# Reading the interface of a minibinder for a cupin protein

The target is a cupin domain-containing protein from Actinomycetes.

Target sequence: MELLTPSARQLSAYGSSGAELLRAALVQEPQDGFAVDVVRLAARGSIGRHPTPPWQPFLIVSGRSWVSGPSGDRRPLRAGEAAPWAPGEDHASETDEGLTAVVVQCRARSLSDVEVP

Starting binder: NEEREMIEEFMEKDGKPYQPIYELYLAEAGDDVTFETADAFLDEYKAENGDEVAKLVDEWKYRLNLVNGI

Predicted complex (target, then binder):
């Protein structure tokens, strides 16, 4: 299981200020099929353990998750942190107090940044 | 049955390549049409039919997972 923090880019163009971009995905070549969704888990909500055919980056926007990969060991994932779930990787997520996340499903790895220690 | 409706909508819009396999799935599933049962059926179908169907099955599993969202 890989956990990472997408690199934050401070935005200054067009007079922008106090603005920061966390990139979930960058698609420069046409991909034949992808999805972008917002997932909301209520307090004590969960997504059950399963694999997926796509890459499935799971980026926390608000709240916190306990995530686990193939080993079943749970790790905390906070806002601004992500799990770039790989094709076929068993994964699960849980939350104590709720969360909002962006989920991308795609054919190629879309997150490539600093691993969360 | 919300998942059945989602699968039926996908099949109507984009499902033409998969239609023969879908008819076999529906015959086995009866009323139990969900993303989970479709995925399990496709795994079994691929195992039984080998390399001839592997690319088509893998593509349909991929597309169904996009629709499912998780």
């Amino acid at each position: 299981m890989e956990l990472l923090t997408p690199s934050a880019r401070q935005l200054s163009a067009y007079g922008s200020s106090g603005a920061e971009l966390l990139r979930a995905a960058l698609v420069q070549e046409p991909q034949d099929g992808f999805a972008v969704d917002v997932v909301r888990l209520a307090a004590r909500g969960s997504i059950g353990r399963h694999p997926t055919p796509p890459w499935q980056p799971f980026l926390i926007v608000s709240g916190r998750s306990w995530v686990s990969g193939p080993s079943g060991d749970r790790r905390p994932l906070r806002a601004g942190e992500a799990a770039p779930w790989a094709p076929g990787e068993d994964h699960a997520s849980e939350t104590d107090e709720g969360l909002t996340a962006v989920v991308v499903q795609c054919r190629a790895r879309s997150l490539s940044d600093v691993e969360v220690p | 049955n919300e998942e059945r409706e989602m699968i039926e909508e996908f099949m109507e819009k984009d499902g033409k390549p998969y239609q023969p396999i879908y008819e076999l799935y529906l015959a086995e599933a009866g009323d139990d049409v969900t993303f989970e049962t479709a995925d399990a059926f496709l795994d079994e179908y691929k195992a039984e039919n080998g390399d001839e169907v592997a690319k088509l099955v893998d593509e349909w599993k991929y597309r169904l997972n996009l629709v499912n969202g998780i």

Every structure and change in binding described here is a computer prediction, not a measurement.

## 1. E59Q and L66M

In the binder's third helix, E59 forms a salt bridge with target R107, and L66 rests against target G33, F34, A35 and Q105. Can the E59Q, L66M variant out-bind the starting design?

No, it is predicted to fall short. M66 keeps leucine's neighbors, but Q59 trades the salt bridge for a hydrogen bond to target D32, and binder R63 loses its hold on D32. Losing these charge pairs may be the cost. The start remains the working design.

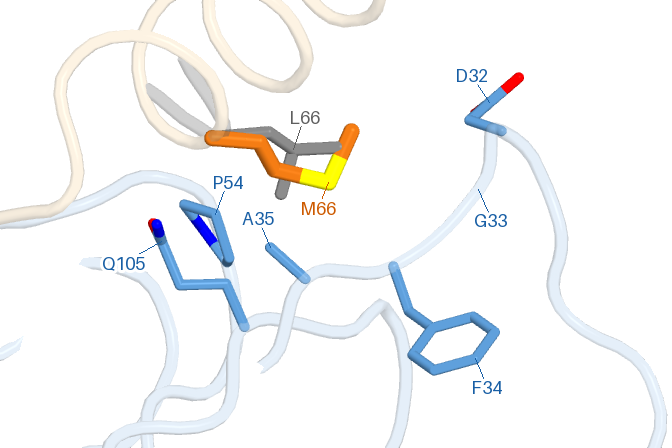
L66M beside target G33, F34, A35 and Q105, with the old side chain gray, the new one orange and target residues blue. These views use one predicted model apiece and draw its polar contacts as dashes; a bond that most other predictions lack is treated as absent in the text.

## 2. D14H and R63N

Binder D14, in the first helix, has no steady contact. R63 pairs with target D32 but sits near the like charge of target R107. Do D14H and R63N damage the interface?

No, they likely benefit binding. The binder shifts: H14 hydrogen-bonds to target Q28, binder F10 also meets Q28, and binder E2 and M6 reach target R9. N63 only grazes target E29, and E59 loses its salt bridge. Engaging the first helix and relieving repulsion plausibly outweigh the lost pairs. Both changes enter the working design.

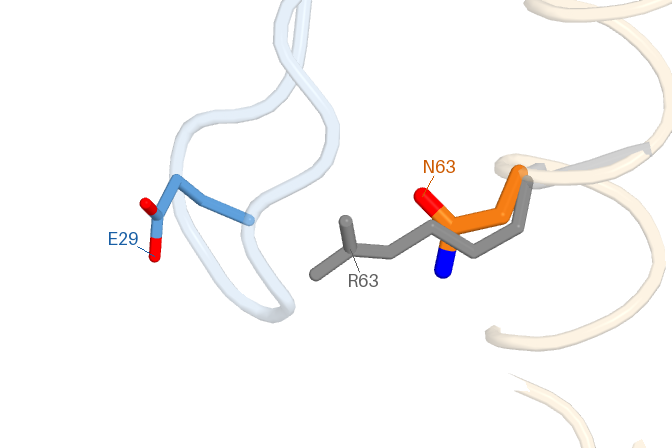
R63N near target E29, with the old binder laid onto the new pose.

## 3. E59V, Y62I, V67Y and I70S

Binder E59 skims target P30, while Y62 lies against target G33, P53, P54, C106 and R107, hydrogen-bonding to the G33 and R107 backbones. V67's backbone bonds to target R23, and the terminal I70 nestles against target L11, Y14 and I47. Is the E59V, Y62I, V67Y, I70S variant an improvement?

No, it is a large predicted step backward, with no reliable placement on the target. Removing the well-connected Y62 and I70 side chains is a likely cause, though the changes cannot be separated.

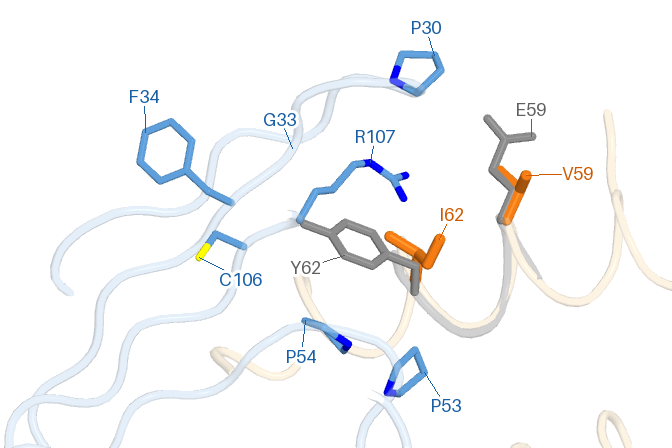
Y62I and E59V near target P30, P53, P54 and R107, with the variant laid onto the earlier pose.

## 4. N63R and N68D

Binder N63 hardly reaches target E29, and N68's backbone hydrogen-bonds to target R9. Are N63R and N68D bad news for binding?

Yes, very bad news in the prediction. R63 returns to target D32, D68 holds no steady contact, and the binder shifts, pulling E2, M6 and F10 off the target. Binder E59 ends up near the like-charged D32. This suggests that reaching D32 is a poor trade for the first helix's contacts.

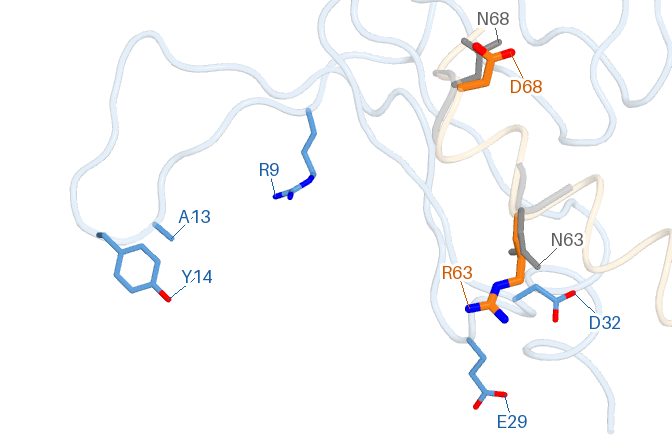
N68D and N63R with target R9, E29 and D32.

## 5. N63V and N68F

The same binder asparagines, one brushing target E29 and one bonded through its backbone to target R9, now become hydrophobic. Is binding preserved with N63V and N68F?

No, predicted binding drops sharply. V63 meets target P30 and Q31, and F68 leans on R9 while keeping the backbone bond. However, binder F10 leaves target Q28, I70 leaves target L11, and L66 loses a backbone bond to target Q105. The added packing may disturb the fit elsewhere.

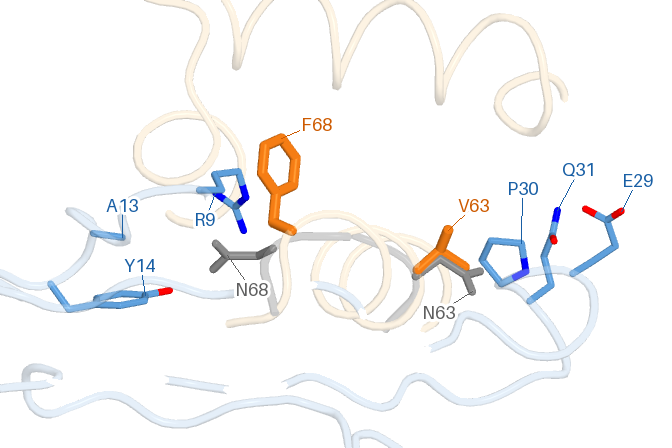
N68F and N63V with target R9, E29, P30 and Q31.

## 6. F10W and Y62Q

Binder F10 touches target Q28, and Y62 spans the target patch around P53, P54 and R107. Can the F10W, Y62Q variant out-bind the working design?

No, it is predicted to fall far short, and no dependable complex emerges. Glutamine can hydrogen-bond but lacks a flat ring to lay against prolines, which may matter. The bulkier W10 could also contribute.

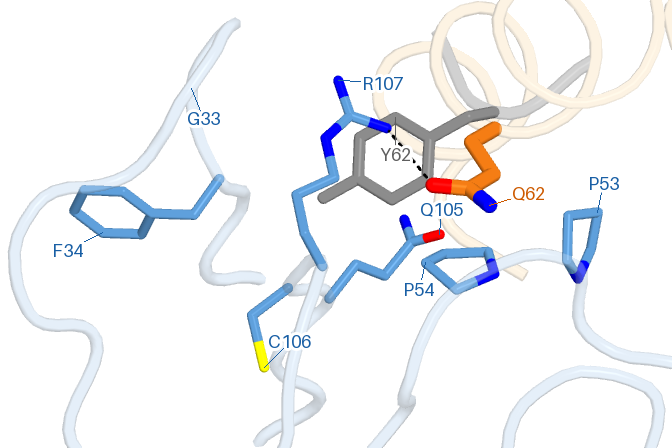
Y62Q with target G33, P53, P54, C106 and R107.

## 7. E36M and E59F

In the binder's second helix, E36 lies against target Y14 and hydrogen-bonds to its backbone. E59 just reaches target P30. Do E36M and E59F harm the interface?

Yes, binding likely suffers badly, and the binder's position becomes uncertain. Methionine cannot reproduce the carboxylate's hydrogen bond, a possible explanation, but F59's share is unknown.

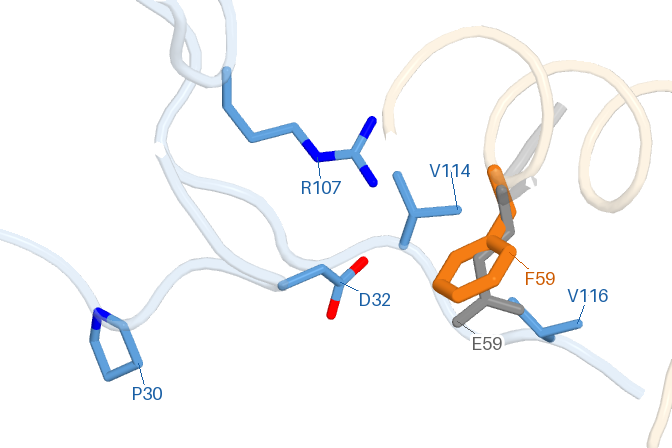
E59F with target P30, D32 and R107.

## 8. E2D and N65F

Binder E2 rests on target R9. N65 sits against target T52, P53 and P54, and bonds to target Q105 through both backbone and side chain. Does the E2D, N65F variant improve on the working design?

No, it is a predicted step backward. The shorter D2 loses R9. F65 reaches target H50 and keeps the prolines, but gives up T52 and the side-chain bond to Q105. A ring here probably cannot replace a small polar group.

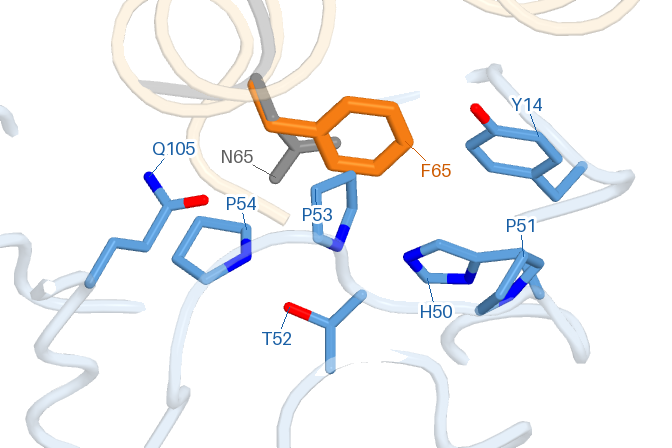
N65F with target H50, T52, P53, P54 and Q105.

## 9. E36D and E59L

Binder E36 grips the backbone of target Y14, whereas E59 has only a glancing contact with target P30. Do E36D and E59L spell trouble for binding?

No, the prediction is about unchanged. D36 keeps the Y14 hydrogen bond and touches target A13, and L59 meets target Q31. Small gains and losses elsewhere may cancel, and a shorter acid appears adequate at 36. Neither change is kept.

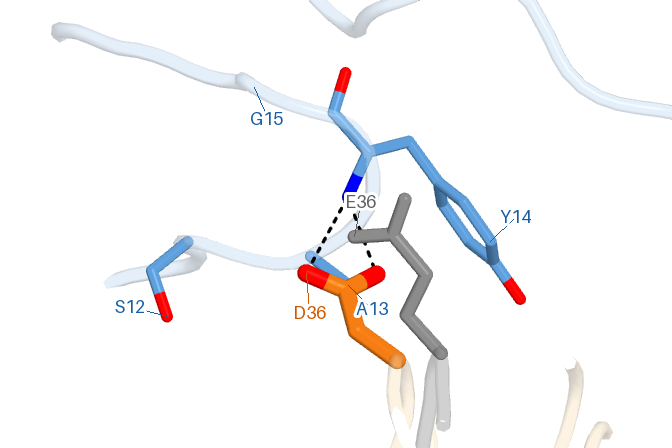
E36D with target A13 and Y14.

## 10. A27K, D39P, V67L and N68S

Binder A27 and D39 have no steady contacts. V67 and N68 use their backbones to bond to target R23 and R9, respectively. Is binding preserved with A27K, D39P, V67L and N68S?

It is preserved and, by prediction, improved. Both backbone bonds survive, K27 makes no steady contact, and P39 grazes target Y14. Binder E3 gains a salt bridge with R9, and N63 a backbone bond to target Q28, although H14 loses its Q28 hydrogen bond. The benefit may be indirect, and no single change can claim it. All four join the working design.

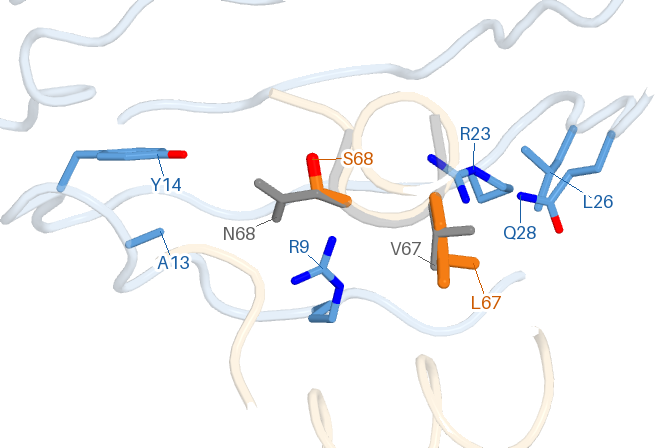
N68S and V67L with target R9 and R23.

## 11. N65S, L67V, S68F and I70Q

Binder N65 bonds to target Q105, and the L67 and S68 backbones hold target R23 and R9. I70 packs against target L11 and I47, with backbone bonds to target H50 and Q56. Can N65S, L67V, S68F and I70Q together out-bind the working design?

No, predicted binding is far weaker. Positions 65, 67 and 68 keep their hydrogen bonds. Q70 gains one to target S16 but loses I47 and the H50 backbone bond, and binder E3's salt bridge disappears. A polar residue in isoleucine's hydrophobic niche and a bulky one at 68 are both suspects.

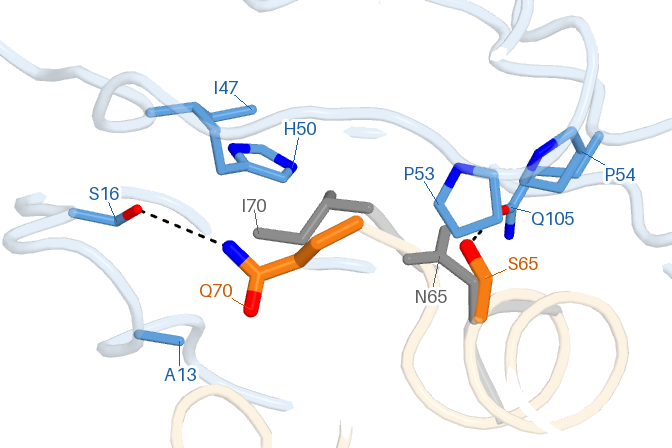
I70Q and N65S with target S16, I47, H50, P53, P54 and Q105.

## 12. W60F and N65S

Binder W60 has no steady target contact, while N65 touches target T52, P53 and P54 and bonds to Q105. Do W60F and N65S damage the interface?

No, they likely help binding. S65 drops T52 but keeps the prolines and its bonds to Q105, and F60 stays out of the interface. Binder N63 and L66 each lose a backbone bond, so contacts do not explain the gain. Serine is evidently acceptable here, which suggests the previous variant's trouble lay elsewhere. The working design takes both changes.

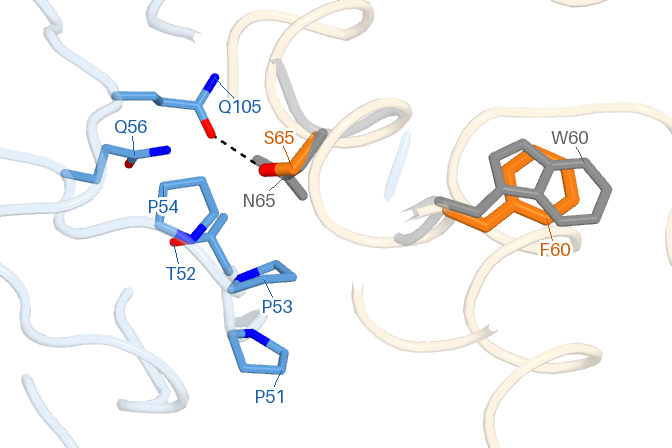
N65S and W60F with target T52, P53, P54 and Q105.

## 13. Y18R and S68T

Binder Y18, in the first helix, makes no lasting target contact, and S68's backbone bonds to target R9. Is the Y18R, S68T variant an improvement?

No, it is a major predicted setback, without a trustworthy bound arrangement. The contacts offer little explanation. Y18 might support the binder's fold, or threonine's branch might strain the helix end.

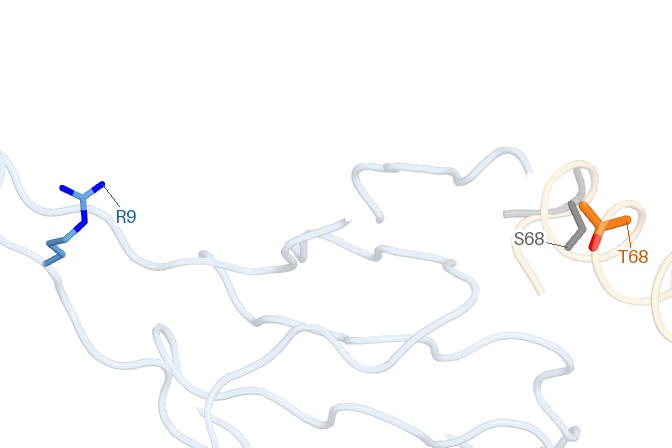
S68T beside target R9.

## 14. Y62D and S65N

Binder Y62 covers target G33, P53, P54, C106 and R107, and S65 bonds to target Q105. Are Y62D and S65N bad news for binding?

Yes, the predicted loss is large. D62 forms a salt bridge with R107 but surrenders tyrosine's packing and backbone-directed hydrogen bonds. N65 keeps serine's contacts and served in earlier working designs, so Y62D is the likelier cause. A charge pair seems a poor substitute for this ring.

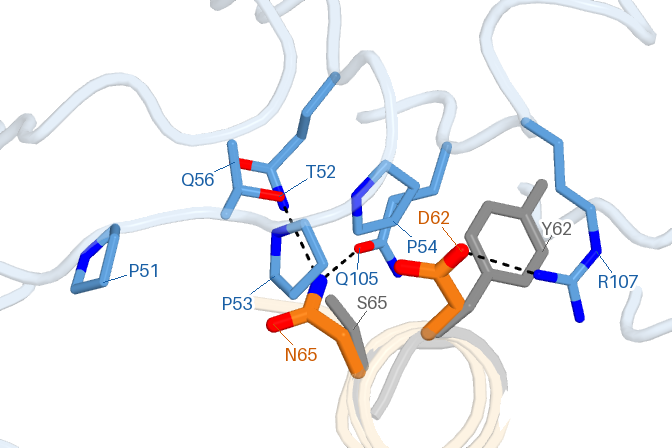
Y62D and S65N with target P53, P54, Q105 and R107.

## 15. E36W and K61Y

Binder E36 hydrogen-bonds to the backbone of target Y14, and K61 leans on target P53. Does binding survive E36W and K61Y?

No, it is expected to weaken greatly. Y61 still touches P53, and W36 covers target A13 and Y14, but binder positions 35 and 36 both lose their Y14 hydrogen bonds. The first helix also leaves target Q28 for P30. As with methionine, removing the acid at 36 may be costly.

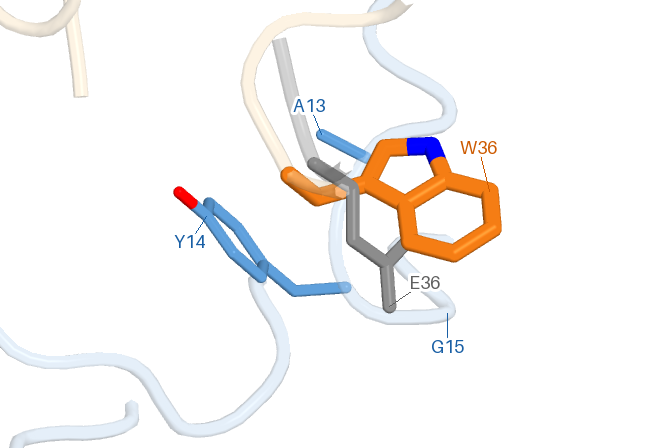
E36W with target A13 and Y14.

## 16. E3I and L66E

Binder E3 now only brushes target R9, S12 and A13. L66 fits against target G33, F34, A35 and Q105, and its backbone bonds to target R23. Can the E3I, L66E variant out-bind the working design?

No, it is predicted to fall far behind, with no convincing docked position. Burying a charge against this largely nonpolar patch is the probable penalty, though I3 may add to it.

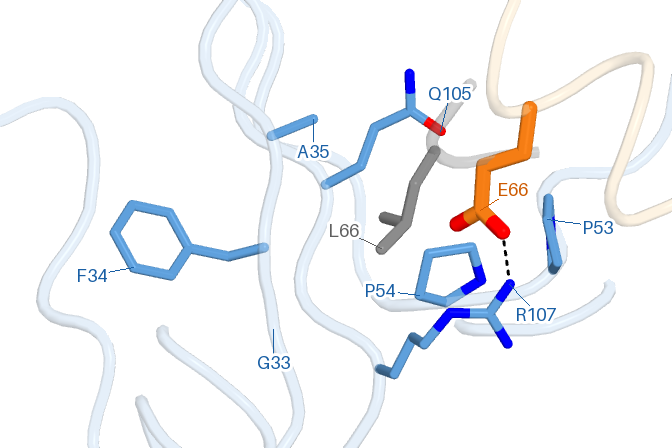
L66E with target G33, F34, A35 and Q105.

## 17. Y62P and L66Y

Binder Y62 and L66 lie a helical turn apart, covering the target's P53–P54 and G33–A35 stretches, respectively. Do Y62P and L66Y hurt the interface?

Yes, binding likely suffers severely. P62 touches P53, P54 and target R107 but loses tyrosine's hydrogen bonds, while Y66 picks up one to the G33 backbone. The binder shifts, and E2, M6 and F10 lose contact. Proline may distort the helix, and Y66 apparently cannot compensate.

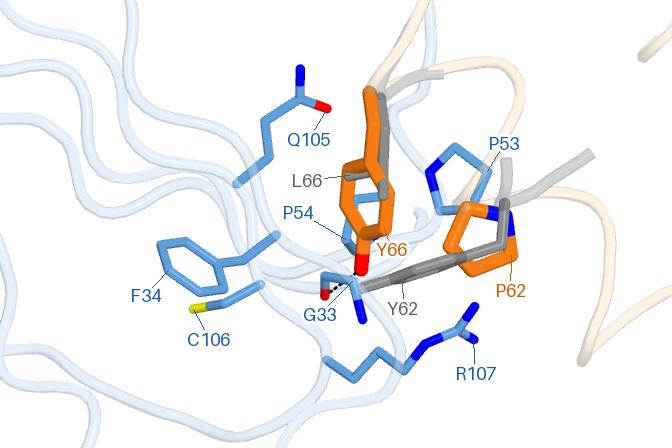
L66Y and Y62P with target G33, F34, P53, P54 and R107.

## What the predictions favor

The best design is variant 12, carrying D14H, A27K, D39P, W60F, R63N, N65S, V67L and N68S. It is predicted to bind far better than the start, with a confidently modelled interface.

Final binder: NEEREMIEEFMEKHGKPYQPIYELYLKEAGDDVTFETAPAFLDEYKAENGDEVAKLVDEFKYNLSLLSGI

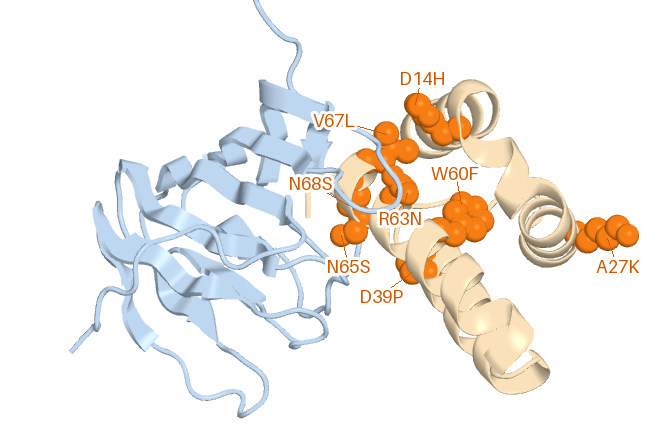
The final complex, with the target pale blue, the binder pale orange and side chains that differ from the start as orange spheres.

The binder's third helix and tail carry most of the interface. The predictions favor tyrosine at 62 against target P53, P54 and R107, leucine at 66 on target G33–A35, and a small polar residue at 65 bonding to target Q105. They favor isoleucine at 70 against target L11 and I47, with the backbone of binder residues 66–70 bonding to target R23, R9, H50 and Q56.

Support comes from an acid at binder position 36, which bonds to the target Y14 backbone, and from the first helix, where E2 and M6 meet target R9 and F10 and H14 meet target Q28. Asparagine at 63 accompanies that arrangement.

Because changes always came in groups, these preferences are inferences. The predictions argue against replacing binder Y62, putting a charge at 66, placing rings at 65 or 68, making 70 polar or making 36 hydrophobic, and against gaining a local contact at the price of pulling the first helix away.